# Side-chain swaps in a minibinder against bacterial single-stranded DNA-binding protein

The target, bacterial single-stranded DNA-binding protein: MAGVNKVILVGRLGRDPEMTYTPSGMAVCKFSIATSKKRKDGNEVTAWHRCTAFGKSGEIIGQYMSKGRELYVEGEIQYGQYEKDGITRYTTDIIVNQFTFIGGRGGGQDSSSQDDSYQNYDSGQGNSNYQNTPQQGPPPQHQMPPDDDIPF

The starting design, a helical minibinder of 94 residues: HPPRPLTREELERIIEEYKRKNPDKFRKLVESFREEMRKARDDGEKRLEIKRYLRYEIKYYLKQFVEENEDVSDEDIEKMTKMLFNMIKRLVQQ

Backbone model:
């Protein structure tokens, strides 16, 4: 243990999440989050962050997220490299530890706050016609179902 | 408040106890990793992913195991994850 490896991202998915499963049945959810900022010349620069969520968190993200929807992610950076055609390729990935749906208008049970369900998050406009997720969304009360078993 | 740091000998003991109490699960991890790495022999990106998935599964199972038996810090769970992951990698390279 030395130092801190922590990443915090708030952004929108660029594509629907990709779901796969390990041979033991553990969910693996891959997605990218876009963040943007304006440069001094007024142009906007977008960065794409590759994210992976495992297990229960992966299942939930994969089930309820789609292109254009906003997500809050906490995770850590993992670097990797591999060889392809004699060339070393380098990767940078964010392994999700925690996440929170943002601006989602859940039709499902608001289990957490109960104080108005999750309508408190209906501030942004999901870019798609997402209005109410099928009511089974688990927008936990401002805290997602904890998946402290997320491996990375 | 986090538990005290464990010595390496204590971490090794916990790993051996895990293997002793979960021999089928341990065997399946080894065999699954061997097969997946074999299928991805020529795909470096896939091999990287397979290793990442294995490390994640090890951490998950170790965390469940220690929560039932000992009060172990997240840092020590990560150390044991690395130790067991390296052990499995060596077994598969045999």
């Amino acid at each position: 243990m030395a130092g801190v490896n922590k990443v915090i991202l708030v952004g929108r998915l660029g594509r629907d999440p990709e779901m796969t499963y390990t041979p033991s049945g553990m969910a693996v959810c891959k997605f990218s989050i876009a963040t943007s900022k304006k440069r001094k010349d007024g142009n906007e620069v977008t960065a794409w962050h590759r994210c992976t969520a495992f297990g229960k968190s992966g299942e939930i993200i994969g089930q309820y997220m789609s292109k254009g929807r906003e997500l809050y992610v906490e995770g850590e950076i993992q670097y990797g490299q591999y060889e392809k055609d004699g060339i070393t390729r380098y990767t940078t990935d964010i392994i999700v530890n925690q996440f929170t749906f943002i601006g989602g208008r859940g039709g499902g049970q608001d289990s957490s706050s109960q104080d108005d369900s999750y309508q408190n998050y209906d501030s942004g406009q999901g870019n798609s016609n997402y209005q109410n997720t099928p009511q089974q969304g688990p927008p936990p009360q401002h805290q997602m179902p904890p998946d402290d078993d997320i491996p990375f | 408040h986090p538990p005290r740091p464990l010595t390496r000998e204590e971490l090794e003991r916990i790993i051996e106890e895990y293997k002793r109490k979960n021999p089928d699960k341990f065997r399946k991890l080894v065999e699954s990793f061997r097969e997946e790495m074999r299928k991805a022999r020529d795909d470096g990106e896939k091999r990287l992913e397979i290793k990442r998935y294995l490390r994640y599964e090890i951490k998950y199972y170790l965390k469940q195991f220690v929560e039932e038996n000992e009060d172990v810090s997240d840092e020590d769970i990560e150390k044991m994850t690395k130790m067991l992951f390296n052990m499995i990698k060596r077994l598969v390279q045999q």

The site lay across the target's β-strands, which presented Phe54, Gln78 and Asp93, and took in the loop at Pro23 and the terminal Phe152. The binder met it mainly with helix 3. Every structure and binding effect described here was computed rather than measured. Each mutant was made from, and compared with, the incumbent, the best design up to that point.

## Glu75→Lys

Glu75→Lys was predicted to be harmless but brought no gain, so the starting design remained the incumbent. Neither side chain made lasting contact with the target from this spot on helix 4, which probably explains why reversing the charge mattered so little, even though the binder moved.

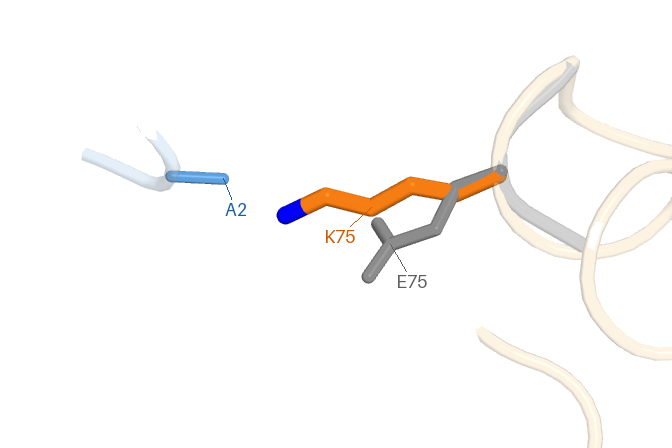
Glu75→Lys near target Ala2, with the old binder overlaid on the new pose, the old side chain gray, the new one orange and the target blue. Only one of the repeated predictions is pictured each time, with dashes for its possible hydrogen bonds; the description keeps to bonds found in a majority of the models.

## Glu36→Phe/Gly44→Met/Tyr56→Ile

Glu36→Phe/Gly44→Met/Tyr56→Ile was predicted to be very harmful and was dropped. Phe36 still lay against target Pro23, and Met44 rested on target Tyr82, which the glycine had only grazed. On helix 3, Ile56 kept target Phe54 but lost the tyrosine's contact with target Met26. The binder also changed position, and no single swap could be blamed.

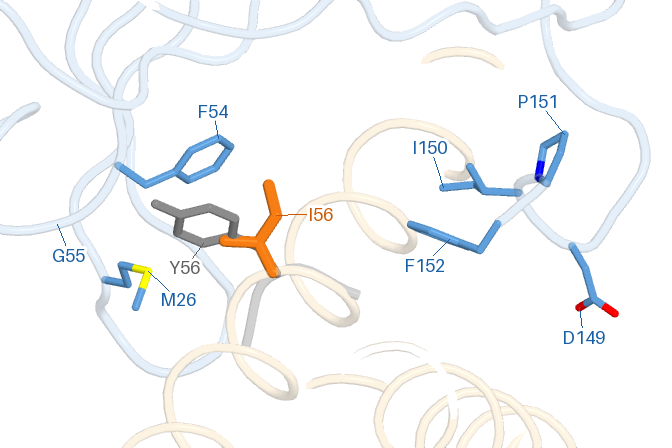
Tyr56→Ile, with target residues including Met26 and Phe54.

## Ser32→Ile

The prediction for Ser32→Ile was helpful, and this mutant became the incumbent. On helix 2, serine had scarcely reached target Pro23, whereas isoleucine nestled against it, a natural pairing of nonpolar side chains that probably supplied the gain. In the adjusted pose, binder Tyr53 also met Pro23, giving up target Val28 and its hydrogen bond to target Lys30.

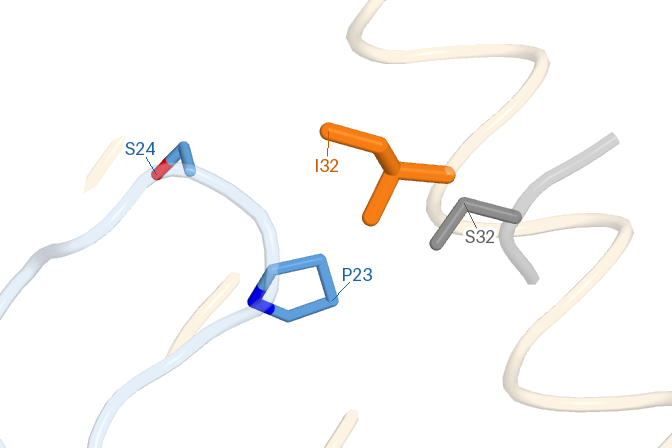
Ser32→Ile beside target Pro23 and Ser24.

## Ile32→Met/Glu36→Phe/Leu48→His

Ile32→Met/Glu36→Phe/Leu48→His was rejected, with a strongly harmful prediction. Met32 and Phe36 both still touched target Pro23, and His48, on helix 3, covered target Gly80 as leucine had. The binder shifted and even picked up contacts elsewhere, so the contacts did not explain the loss.

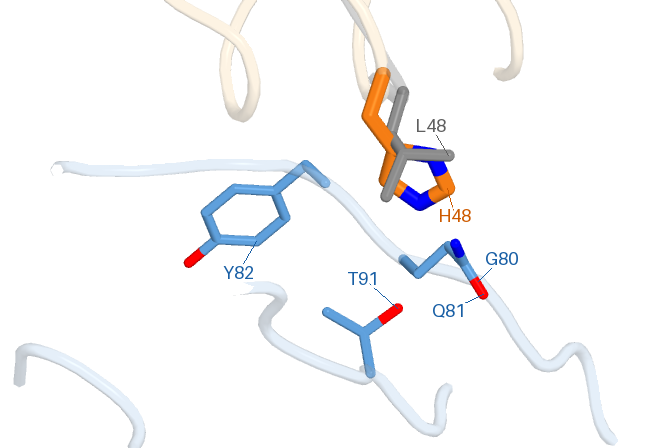
Leu48→His with target Gly80, Gln81, Tyr82 and Thr91.

## Asp24→Glu/Glu31→Asn/Arg52→Phe

Asp24→Glu/Glu31→Asn/Arg52→Phe was predicted to be helpful, and all three swaps joined Ile32 in the new incumbent. Binder positions 24 and 31, on helix 2, stayed clear of the target. On helix 3, Arg52 had formed a salt bridge to target Asp93 and a hydrogen bond to target Gln78, but sat near the like charge of target Arg50. Phe52 instead leaned on target Gln78 and Ile150.

As the pose changed, binder Arg47 and Lys51 engaged Asp148 in the target's acidic tail. Relief of repulsion and a new nonpolar contact were plausible causes of the gain, although Phe52 was never tested alone.

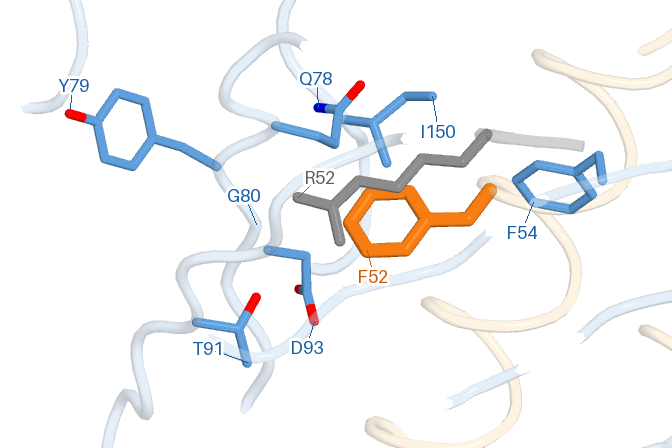
Arg52→Phe among target residues including Gln78, Asp93 and Ile150.

## Tyr53→Ile

Tyr53→Ile was predicted to be harmful, and the tyrosine stayed. In the current incumbent, this helix 3 residue lay against target Thr22, Val28 and Phe54 and again formed a hydrogen bond to target Lys30. Isoleucine, shorter and lacking a hydroxyl, kept only Thr22 and Val28. Binder Tyr56 also parted from target Gln78, suggesting that the damage spread along the helix.

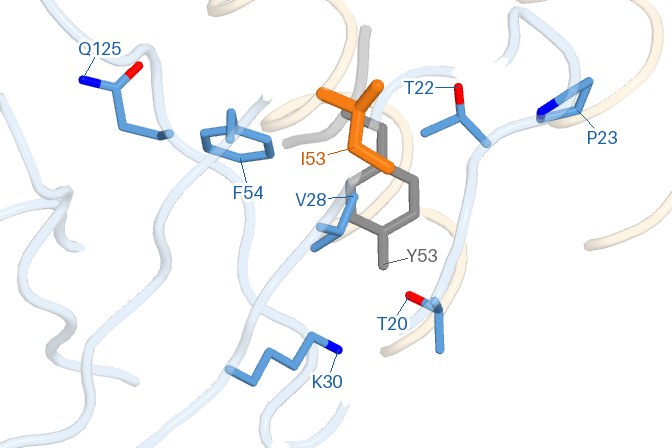
Tyr53→Ile with target residues including Thr22, Val28, Lys30 and Phe54.

## Tyr53→Trp

Tyr53→Trp drew a harmful prediction and was set aside. The larger ring kept target Thr22 and Phe54 and reached Pro23, but lost Val28 and the bond to Lys30. The binder moved, and its Tyr56 left target Gln78 and Ile95. An aromatic ring alone was apparently not enough.

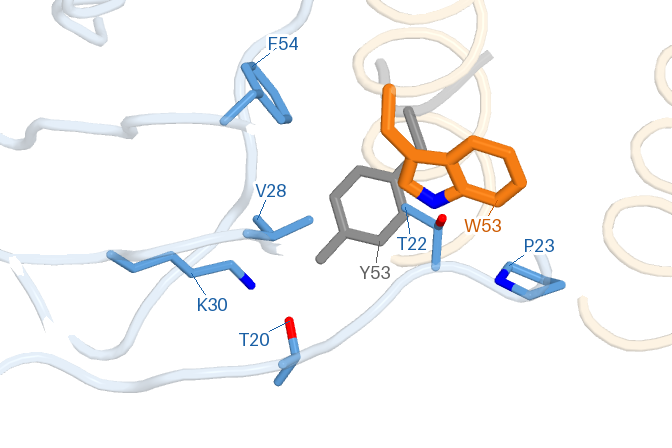
Tyr53→Trp with target residues including Thr22, Pro23 and Phe54.

## Arg47→Tyr

For Arg47→Tyr the predicted effect was very harmful, so the incumbent stood. Arginine, early in helix 3, had formed a salt bridge with target Asp148, whereas the neutral tyrosine found no partner. The binder resettled, and its Arg55 lost a salt bridge to target Glu76. The large penalty probably reflected both the missing charge and this wider disturbance.

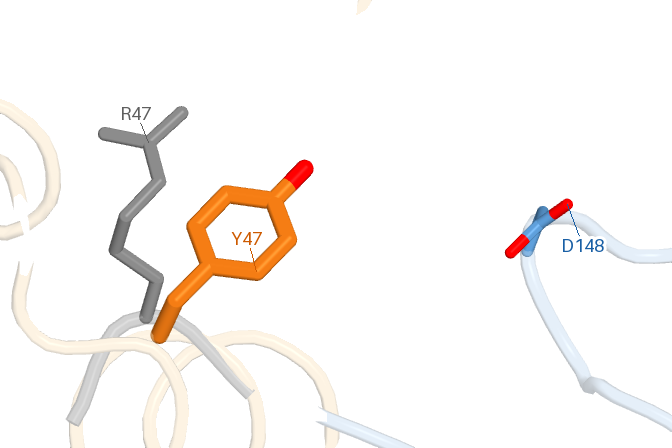
Arg47→Tyr beside target Asp148.

## Arg47→Val/Lys51→Arg/Arg55→Pro

Arg47→Val/Lys51→Arg/Arg55→Pro was predicted to be severely harmful and was discarded. Besides Arg47's salt bridge, binder Lys51 had held target Asp148 by side chain and backbone. Binder Arg55 had linked target Glu76 and Gln78 to the tail's Ile150, Pro151 and Phe152. None of the replacements kept a stable contact, and proline may also have distorted helix 3.

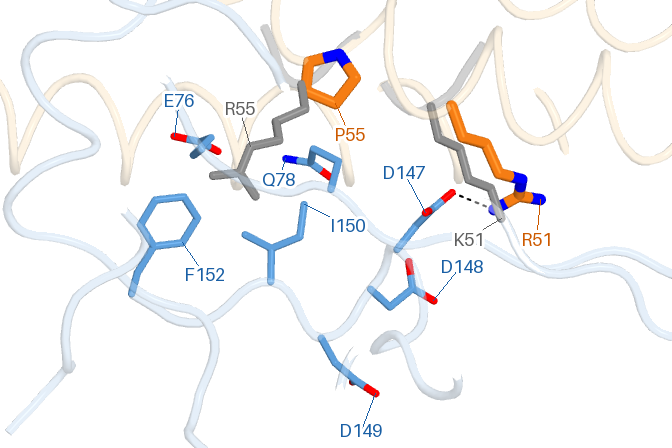
Arg55→Pro and Lys51→Arg with target residues including Glu76, Gln78, Asp148 and Phe152.

## Arg55→Lys/Asp74→Glu/Phe85→Leu

Arg55→Lys/Asp74→Glu/Phe85→Leu came out as harmless in the prediction, without displacing the incumbent. Lys55 retained only the hydrogen bond to target Gln78. On helix 4, Leu85 touched target Pro151 in place of Ile150 and Phe152, and Glu74 came near the like charge of target Glu76. Binder Arg47 lost its salt bridge too, while binder Phe52 gained target Gly80. The contacts did not explain why so much was tolerated, though the overall pose held.

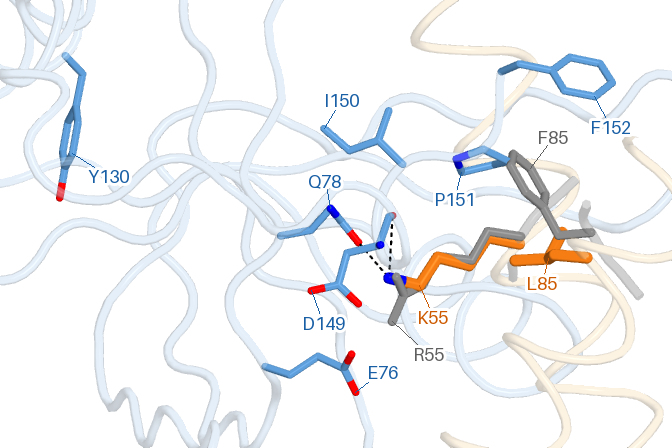
Arg55→Lys and Phe85→Leu with target residues including Gln78, Ile150, Pro151 and Phe152.

## Arg55→Ser/Glu78→His/Phe85→Ile

Arg55→Ser/Glu78→His/Phe85→Ile was predicted to be harmful and went no further. Ser55 touched target Pro151 and Phe152 but made none of arginine's polar bonds. On helix 4, His78 removed a negative charge near target Glu76 and met Phe152, while Ile85 kept only target Ile150. The binder's hold on target Asp148 also weakened, and the polar losses may have outweighed the relieved repulsion.

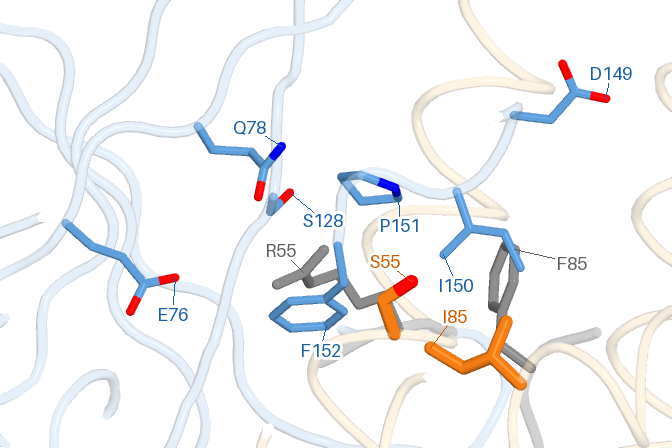
Arg55→Ser and Phe85→Ile with target residues including Glu76, Ile150 and Phe152.

## Glu75→Gln/Glu78→Tyr/Lys82→Gln

A harmful prediction ruled out Glu75→Gln/Glu78→Tyr/Lys82→Gln, all on helix 4. Gln75 settled against target Met1 and Ala2, which glutamate had only brushed. Tyr78 ended the repulsion with target Glu76 but found no partner, and Gln82 lost lysine's contact with target Phe152. In the altered pose, new salt bridges to the tail apparently failed to replace those lost from binder Arg47 and Arg55.

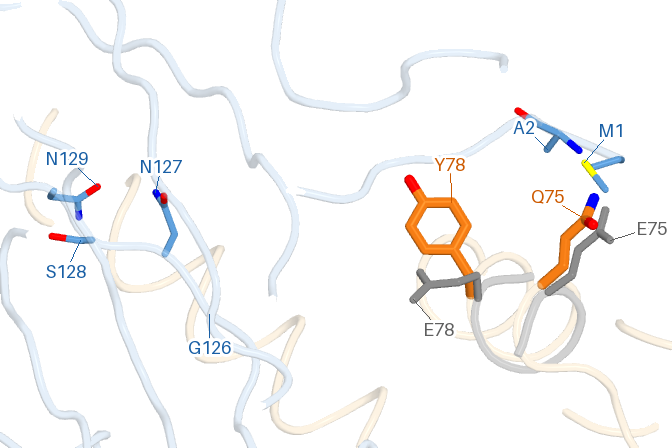
Glu78→Tyr and Glu75→Gln with target residues including Met1 and Ala2.

## Glu36→Asp/Lys51→Arg/Lys89→Tyr

Glu36→Asp/Lys51→Arg/Lys89→Tyr was predicted to be harmful, leaving the incumbent in place. Asp36 still touched target Pro23. Arg51 kept the positive charge but none of lysine's contacts with target Asp148 and Asp149, and Tyr89, on helix 4, forfeited a salt bridge to Asp149. The binder moved and its Arg47 let go of Asp148, so a looser tail was a likely cause.

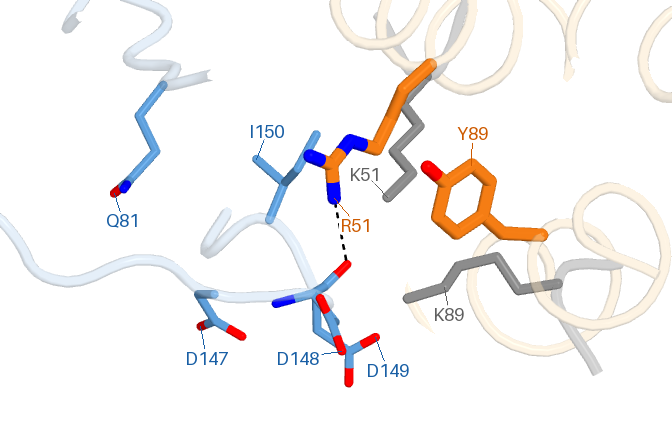
Lys51→Arg and Lys89→Tyr with target residues including Asp148 and Asp149.

## Lys82→Leu

Lys82→Leu was not kept, its predicted effect being harmful. Leucine lay against target Phe152 as lysine had, yet binder Arg47 and Lys51 both lost contacts with target Asp148. The lysine's charge may have helped to hold the acidic tail in place, even without a salt bridge of its own.

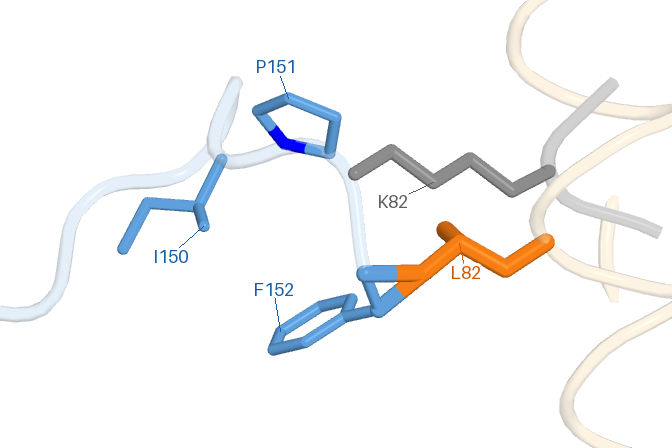
Lys82→Leu beside target Ile150, Pro151 and Phe152.

## Tyr53→Thr

Tyr53→Thr was predicted to be harmful, and the incumbent was retained. Threonine offered a hydroxyl but little reach, and of tyrosine's partners it touched only target Thr22. The binder shifted, and its Tyr56 lost target Gln78, as with isoleucine and tryptophan. Tyrosine's particular shape thus seemed to help seat helix 3.

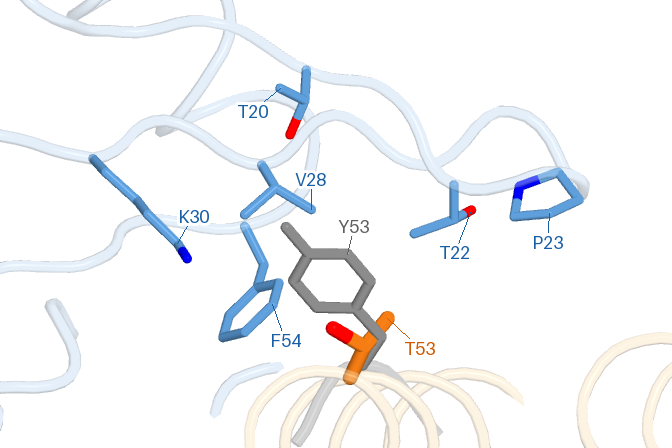
Tyr53→Thr with target residues including Thr22, Val28, Lys30 and Phe54.

## Arg55→Lys/Tyr56→Phe/Glu78→Gln

The prediction for Arg55→Lys/Tyr56→Phe/Glu78→Gln was very harmful, and the mutant was abandoned. Phe56 kept target Phe54 and Ile95 but, lacking a hydroxyl, lost the hydrogen bonds to target Glu76 and Gln78. Lys55 made no lasting contact, binder Gln78 only skimmed target Glu76, and contacts with target Asp148 fell away as the pose changed. Since Lys55 had been tolerated in another mutant, the missing hydroxyl was a suspect, though not an isolated one.

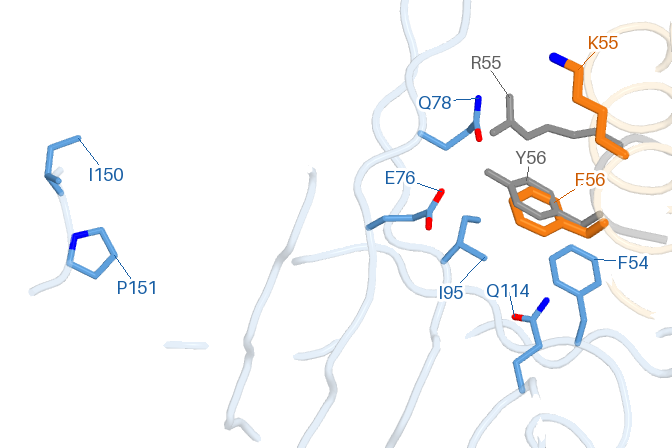
Tyr56→Phe and Arg55→Lys with target residues including Phe54, Glu76, Gln78 and Ile95.

## Arg55→Lys/Lys82→Glu/Lys89→Glu

Arg55→Lys/Lys82→Glu/Lys89→Glu was predicted to be harmful and was not adopted. All three positions disengaged as the binder moved, losing contacts that included Lys82's with target Phe152 and Lys89's salt bridge to target Asp149. The new glutamates probably repelled the acidic tail, whose Asp148 also slipped from binder Arg47 and Lys51.

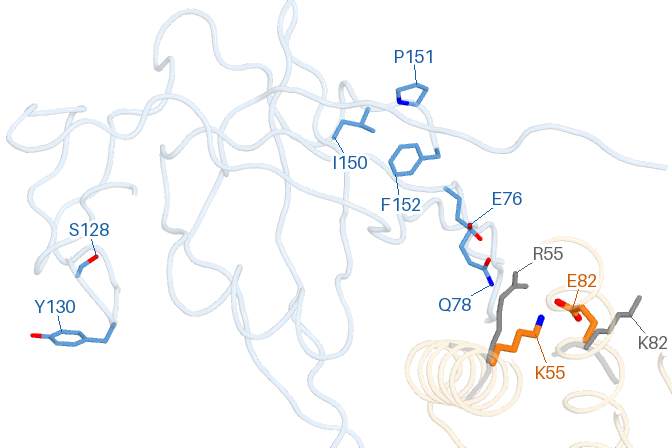
Arg55→Lys and Lys82→Glu with target residues including Glu76, Gln78 and Phe152.

## The final design

The best design overall carried Asp24→Glu/Glu31→Asn/Ser32→Ile/Arg52→Phe. It was predicted to bind better than the starting design, with a confidently modelled interface.

Its sequence: HPPRPLTREELERIIEEYKRKNPEKFRKLVNIFREEMRKARDDGEKRLEIKFYLRYEIKYYLKQFVEENEDVSDEDIEKMTKMLFNMIKRLVQQ

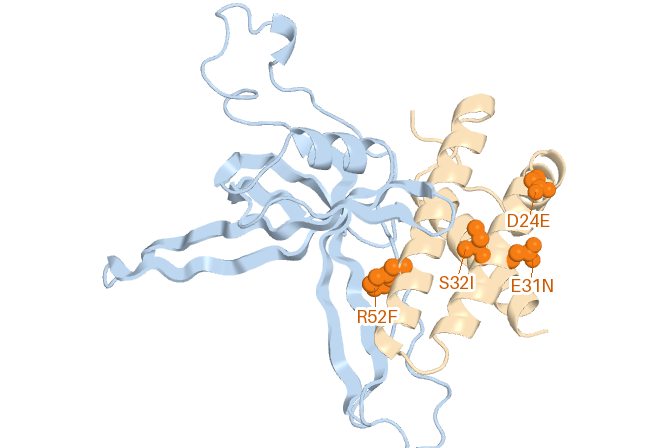
The whole final complex, with the target pale blue, the binder pale orange and the side chains that differ from the start as orange spheres.

## What the target wants from a binder

The predictions favored a helix 3 that met the target's strands with aromatic side chains. Binder Tyr53 spanned target Thr22, Val28, Lys30 and Phe54, and outdid every replacement tried. Binder Tyr56 combined a ring against target Phe54 and Ile95 with hydrogen bonds to Glu76 and Gln78. Phenylalanine appeared to suit binder position 52, between target Gln78 and Ile150, though it arrived with other swaps. On helix 2, nonpolar Ile32 did better than serine against target Pro23.

The predictions also favored positive charge toward the acidic tail, with binder Arg47 and Lys51 at target Asp148, Lys89 at Asp149 and Lys82 beside Phe152. Single swaps supported Arg47 and Lys82, while the evidence for the others came from combinations. Binder Arg55 tied the strands to the tail, and binder Phe85 covered target Ile150 and Phe152, although lysine and leucine were tolerated there in one mutant.

The changes to avoid, by these predictions, were neutralizing or reversing the charges facing the tail, replacing either central tyrosine, and putting proline into helix 3. Even conservative swaps such as Lys51→Arg and Tyr56→Phe lost modelled contacts, so shape and hydrogen-bonding groups seemed to matter alongside charge and size.